The target is the N-acetyltransferase GCN5 from Paenibacillaceae.

Target sequence: MSRYRFYPMTKDRALQISKWQYEYPYSMYNMDSSEDSILELMNGEYYYALDEHDDLIGFICVGESARVLGGYTAGIYTDLRKLDMGLGLKPDLAGNGRGQEFLSQVLSFLNNQFSGREYQLVVAAFNERAIKVYERIGFVKETHFMSKYEEKELEFISMSYIKKNE

Starting nanobody (VHH) sequence, numbered sequentially: EVQLVESGGGVVQPGGSLRLSCAASGSLLIFKLMAWYRQAPGKQRELVALIFSNGRIISADSVKGRFTISRVNAKDTVYLQMNSLRPEDTALYYCYMALGLFIDRGSYWGQGTLVTVSS

Backbone model:
């Protein structure tokens, strides 16, 4: 029914996304609009998403951009068959029941763009809303690990999407 | 705390070469972005070149073909090979490294190393 479209990041879209503000405790995902932040968004690993009305609704990233430092220590980045991924919905859409639809269409896009069949993401353990969405789609919790955020240790969970055969 | 240690600056004649290096102290980290910036007297700091962990490079137009940035992730080290130097390249050169946009936040600057290109 709804059909989202995904495009390589552009400077104008990076500027828009960089200004998004999430409420606590999700404010850990806020960006700044610095030149360095815009350049990272434009590093070739990010895509923006439009809905059927051409409204900007979210973004995704793949590869090293989706990785977190604690994951290297935890050894979760050693399987080259896994594509690391991350995603974000526009703040006013987050928590309004749109997450499952968005994730489903992200996976469809990734399946078309990459030959890889397994996906891995990392989520903060406190983000129960996102974890429930991931589980409903078919992601499974794997590794729990600590990583630094603002001089504190936070718990993160790796989750993998394993396509079921049959 | 992470500290960036720069070296390789100095005085050189026009047309000469210098190689800057910068290493992060402490435990090995994975920086998603490493860069060199420069600031000439009375001017704003400007990007010279940057390199992402995936190897992708962005350079200022004024240095393309003359400066080459590279990195060694196993040492948390970034290099700037500066060839065909010109007087307008005279500046204080700063090393910059950033962990990422989101969860692994942190950006670090070096103290700067002076490059002077004069006859």
């Amino acid at each position: 029914m709804s059909r989202y479209r995904f495009y390589p990041m552009t400077k104008d879209r990076a500027l828009q996304i960089s200004k998004w503000q999430y409420e606590y405790p999700y404010s850990m995902y806020n960006m700044d609009s610095s030149e360095d932040s815009i350049l990272e968004l434009m590093n070739g690993e990010y895509y923006y998403a439009l809905d059927e009305h051409d409204d900007l609704i979210g973004f995704i990233c793949v590869g090293e951009s989706a990785r977190v430092l604690g994951g290297y220590t935890a050894g979760i980045y050693t399987d080259l068959r896994k594509l690391d991924m991350g995603l974000g919905l526009k703040p006013d859409l987050a928590g309004n029941g749109r997450g499952q639809e968005f994730l489903s269409q992200v996976l469809s896009f990734l399946n078309n763009q990459f030959s890889g069949r397994e996906y891995q993401l990392v989520v903060a353990a406190f983000n129960e809303r996102a974890i429930k969405v991931y589980e409903r789609i078919g992601f499974v919790k794997e590794t729990h690990f600590m990583s630094k955020y603002e001089e504190k240790e936070l718990e993160f969970i790796s989750m993998s999407y394993i396509k079921k055969n049959e | 705390e992470v500290q960036l240690v720069e070296s390789g600056g100095g005085v050189v004649q026009p047309g000469g070469s210098l190689r800057l290096s910068c290493a992060a102290s402490g435990s090995l980290l994975i920086f998603k972005l490493m860069a060199w910036y420069r600031q000439a007297p009375g001017k704003q700091r400007e990007l010279v070149a940057l390199i992402f962990s995936n190897g992708r490079i962005i350079s200022a137009d004024s240095v393309k073909g003359r400066f080459t940035i590279s990195r060694v992730n196993a040492k948390d080290t970034v290099y700037l090979q500066m060839n065909s130097l010109r007087p307008e390249d005279t500046a204080l050169y700063y090393c910059y490294m950033a962990l990422g946009l989101f969860i692994d936040r942190g950006s670090y600057w070096g103290q700067g190393t002076l490059v002077t290109v004069s006859s």

All structures and binding effects described here are predicted by computation, and none has been measured.

## Design 1: I103K

Binder I103, in CDR3, rests against target Y29, V68 and F156. Replacing it with lysine is predicted to weaken binding greatly, and the starting sequence remains the baseline. No reliable pose emerges, probably because this hydrophobic patch cannot compensate a buried charge.

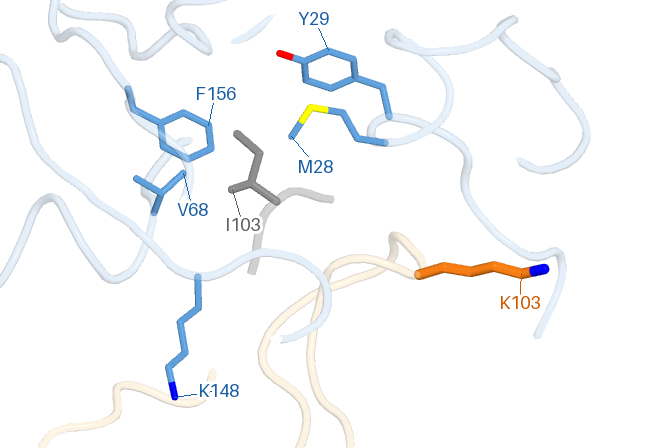
I103K overlaid on the baseline pose, with the old side chain gray, the new one orange, and target residues including Y29, V68 and F156 blue. Here and below, any dashes link polar atoms that lie close in one sampled model; a bond that most other predictions lack is treated as absent in the text.

## Design 2: Y96L

Y96 in CDR3 both touches and hydrogen-bonds to target D36. Leucine is computed to be highly unfavorable. Its placement is uncertain, but a shorter side chain without a hydroxyl could not preserve that bond.

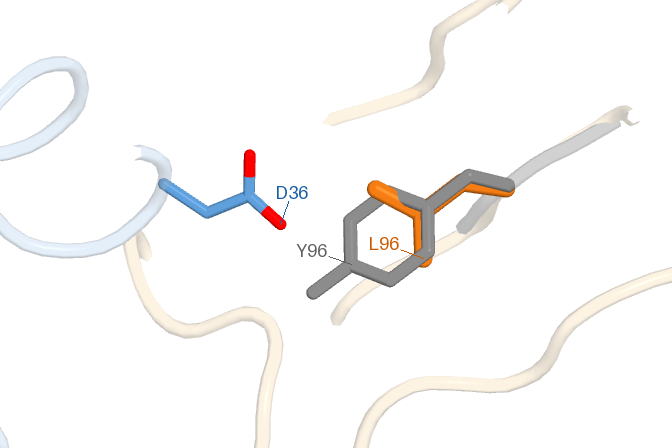
Y96L overlaid on the baseline pose beside target D36.

## Design 3: R105D

R105 in CDR3 hydrogen-bonds to the target backbone at M28 and N30. The calculation strongly disfavors aspartate and yields no dependable complex. A likely cause is that aspartate lacks both arginine's reach and its ability to donate hydrogen bonds to carbonyls.

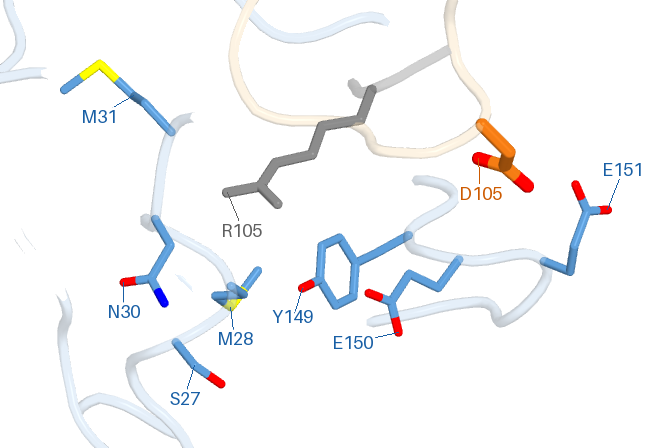
R105D overlaid on the baseline pose near target M28, N30, E150 and E151.

## Design 4: K32W

K32 in CDR1 lies against target S65 and hydrogen-bonds to the backbone of S65 and R67. Tryptophan is predicted to weaken binding sharply. The pose is unresolved, and the rigid indole may be too bulky for this polar site.

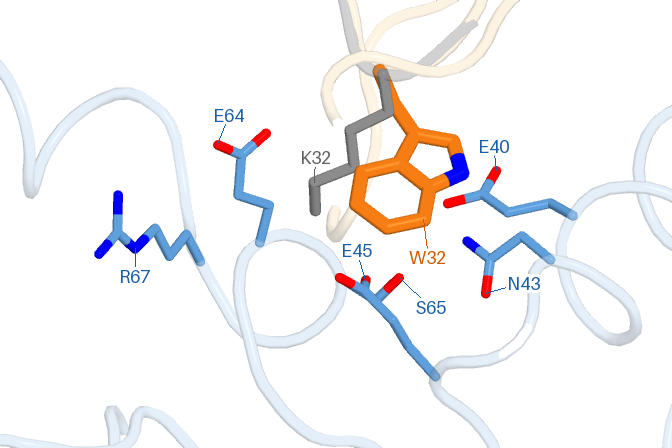
K32W overlaid on the baseline pose among target E40, S65 and R67.

## Design 5: K32M

Methionine replaces the same lysine, the partner of target S65 and R67. The substitution is computed to be unfavorable, though less so than tryptophan. No trustworthy contacts emerge, but methionine approximates lysine's shape, which suggests that the charged amine matters.

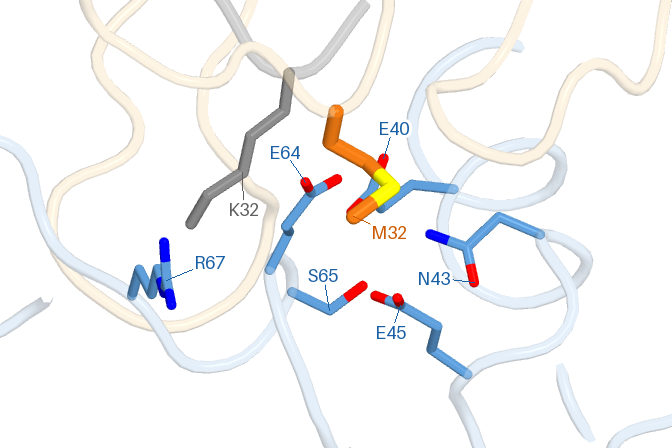
K32M with target E40, E64, S65 and R67.

## Design 6: K32R

Arginine retains the positive charge of binder K32 beside the target backbone at S65 and R67. It is disfavored by the calculation, and its pose is uncertain. Charge alone thus seems insufficient, and the site may need lysine's compact tip as well.

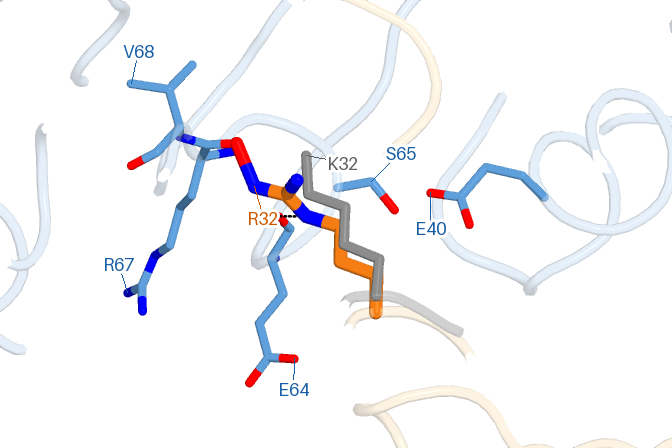
K32R with target E40, S65, R67 and V68.

## Design 7: K32D+F102Y

Aspartate replaces the lysine bonded to target S65 and R67, while tyrosine replaces CDR3 F102, which contacts target M31, Y46 and F59. Together they are predicted to weaken binding greatly, with no dependable pose. Charge reversal near target E40 and burial of a hydroxyl are both plausible costs, but they cannot be separated here.

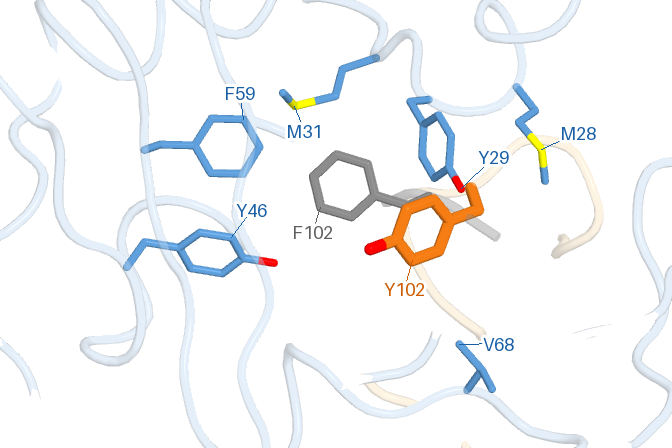
F102Y overlaid on the baseline pose near target M31, Y46 and F59.

## Design 8: D104E

D104 in CDR3 touches target V68 and L69 and hydrogen-bonds to the L69 backbone. Glutamate is computed to be unfavorable. The complex is poorly defined, but the extra methylene may carry the carboxylate past its partner.

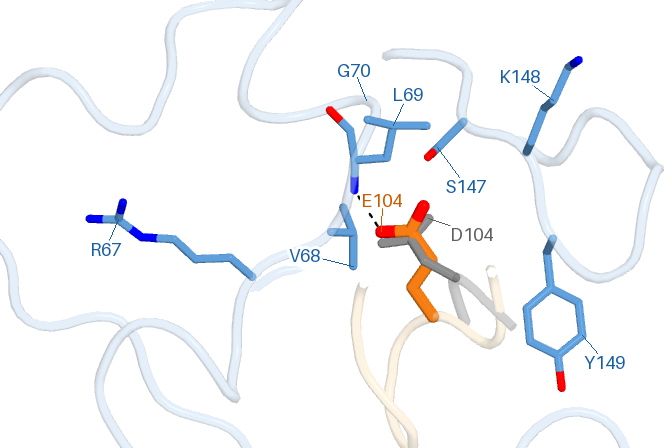
D104E with target V68, L69 and S147.

## Design 9: L29I

L29 in CDR1 leans on target L69. Its isomer isoleucine is predicted to strengthen binding, and this design becomes the baseline. I29 still touches target L69. Elsewhere, binder K32 gains contact with target E40, and binder S53 loses its hydrogen bond to target E64. These shifts do not clearly explain the gain.

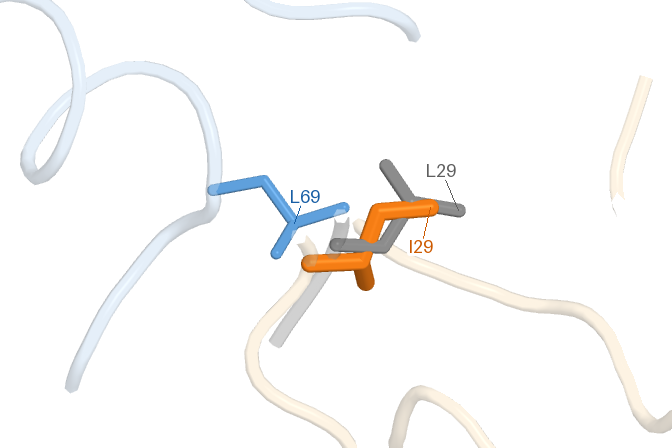
L29I beside target L69.

## Design 10: F52Y

F52 in CDR2 lies across target L39, E40 and N43. Tyrosine is computed to be roughly neutral and is not carried forward. It hydrogen-bonds to the target L39 backbone and keeps the L39 and N43 contacts, but no longer touches E40. Binder K32 also loses its bond to target S65, so gains and losses may cancel.

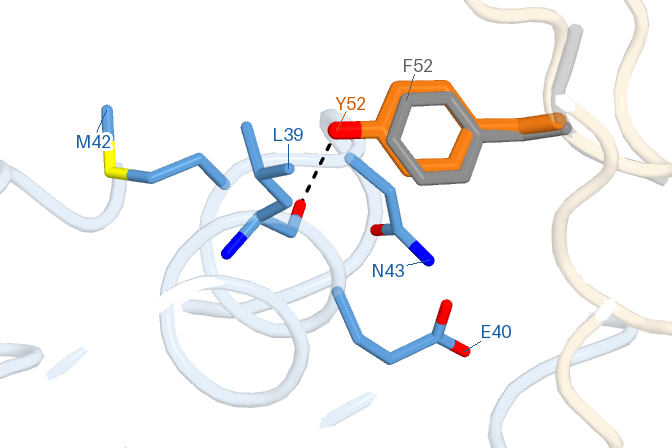
F52Y with target L39, E40, M42 and N43.

## Design 11: L101D

L101 in CDR3 nestles among target S37, E40, L41 and Y46, and its backbone hydrogen-bonds to E40. Aspartate is strongly disfavored by the calculation. No reliable pose is found, plausibly because the substitution removes nonpolar surface and places a negative charge beside target E40.

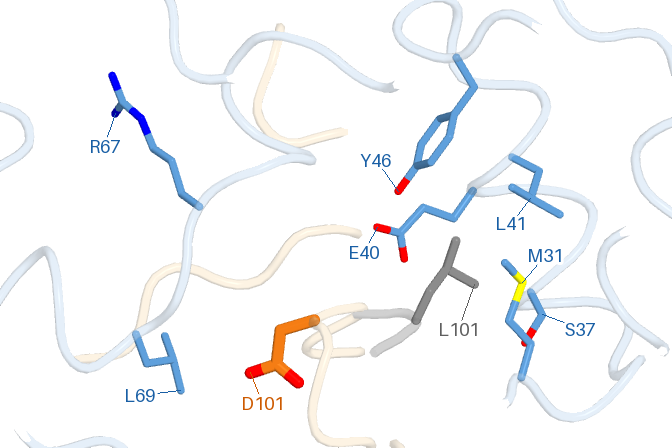
L101D overlaid on the baseline pose among target S37, E40, L41 and Y46.

## Design 12: F52Y+R56L

Both positions lie in CDR2, where F52 contacts target L39, E40 and N43, and R56 rests on N43. The pair is computed to be highly unfavorable, and its contacts are unresolved. Since F52Y alone is about neutral, R56L is implicated, by itself or in combination. Leucine may be a poor match for this polar target loop.

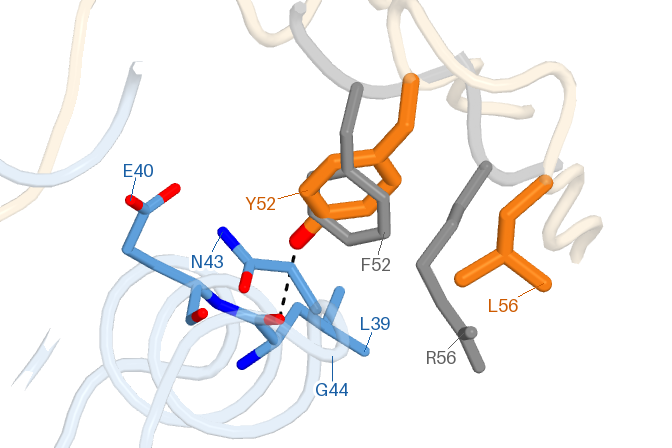
F52Y+R56L with target L39, E40, N43 and G44.

## Design 13: L33F

L33 in CDR1 only grazes target L39. Phenylalanine is predicted to weaken binding greatly. With no dependable pose the cause is unclear, although the larger ring may fit poorly among its present neighbors.

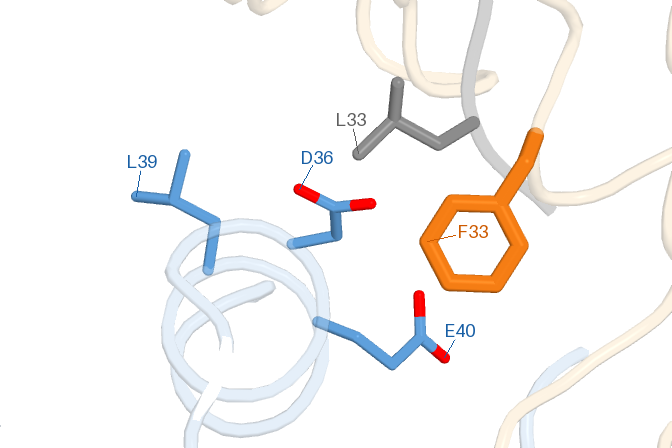
L33F with target D36, L39 and E40.

## Design 14: L33F+A98L

Phenylalanine again replaces the leucine that skims target L39, and leucine replaces CDR3 A98, which has no consistent target contact. The combination is strongly favored by the calculation and becomes the baseline.

F33 sits against target D36 and L39, and L98 also meets D36. Binder I29 gains contact with target Y72, while binder S53 and D104 gain hydrogen bonds to target E64 and S147, respectively. Binder K32 loses its packing against target S65 and its bond to R67, and binder F52 leaves target E40.

A98L reverses the outcome of L33F alone, perhaps because the two side chains fit together over the target helix. A98L is not examined alone, so the contribution of F33 remains unknown.

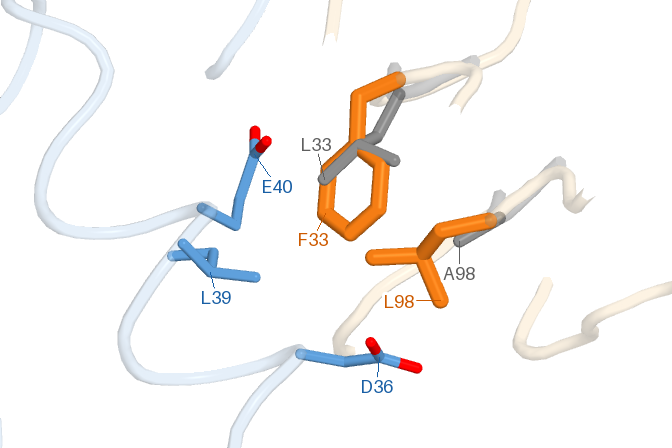
L33F+A98L with target D36, L39 and E40.

## Design 15: I30M

I30 in CDR1 contacts target L69 and Y72. Methionine is computed to be favorable and joins the baseline. It keeps both contacts and adds target V68, suggesting that a longer, flexible chain covers this hydrophobic patch more fully.

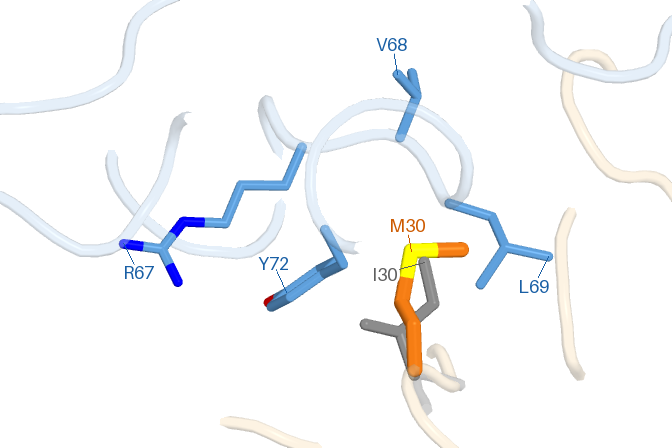
I30M with target V68, L69 and Y72.

## Design 16: F52Y

In the current baseline, binder F52 touches target L39 and N43. Tyrosine is predicted to strengthen binding and is retained. It preserves both contacts and hydrogen-bonds to the L39 backbone, while binder K32 gains a salt bridge with target E40. Unlike in design 10, the ring has no E40 contact to lose and K32 gives up no bond, which may explain the different outcome.

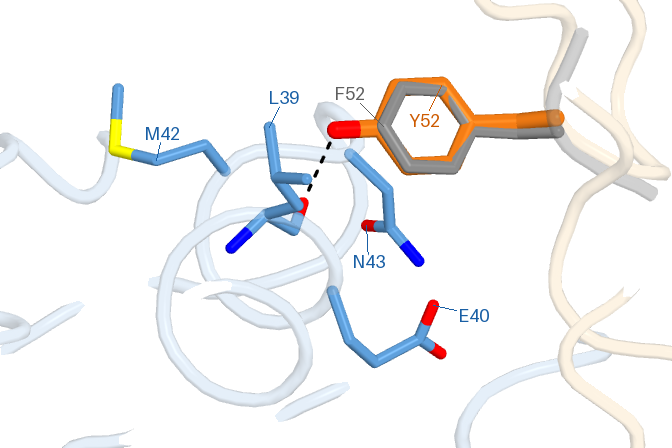
F52Y beside target L39, E40, M42 and N43.

## Final design and target preferences

The best design is design 16, L29I+I30M+L33F+F52Y+A98L. It is predicted to bind far more strongly than the starting nanobody, and its interface is modeled with confidence.

Final sequence: EVQLVESGGGVVQPGGSLRLSCAASGSLIMFKFMAWYRQAPGKQRELVALIYSNGRIISADSVKGRFTISRVNAKDTVYLQMNSLRPEDTALYYCYMLLGLFIDRGSYWGQGTLVTVSS

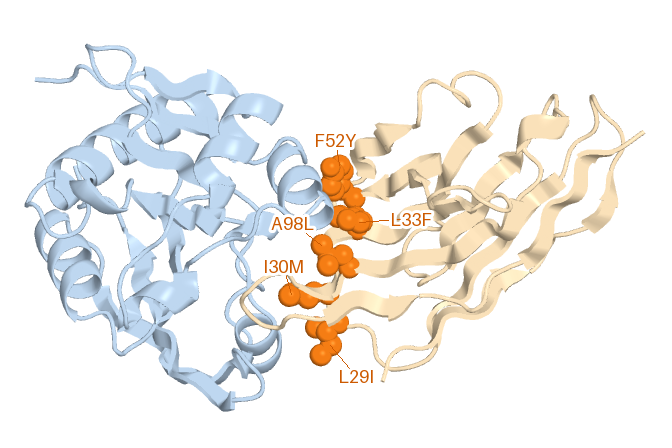
The final complex, with the target pale blue, the binder pale orange, and side chains that differ from the start as orange spheres.

On the target helix bearing D36, L39 and E40, the predictions favor large nonpolar side chains alongside well-placed hydrogen-bond donors. Binder F33 and L98, introduced together, provide packing with L101. Binder Y96 bonds to target D36, Y52 bonds to the L39 backbone, and K32 pairs with E40. The benefit of Y52 depends on the surrounding sequence, whereas lysine is preferred over every alternative tried at position 32.

Over target V68, L69, Y72 and F156, the predictions favor hydrophobic binder residues I29, M30 and I103, with the short carboxylate of D104 bonding to target L69 and S147. Binder F102 covers target N30 and M31. Polar binder residues S53, N54 and R56 meet target E64, E45 and N43.

The calculations argue against lysine at binder position 103, aspartate at 101, leucine at 56 or 96, glutamate at 104, and L33F without A98L. They also disfavor R105D in the starting sequence, although R105 is not among the final contacts.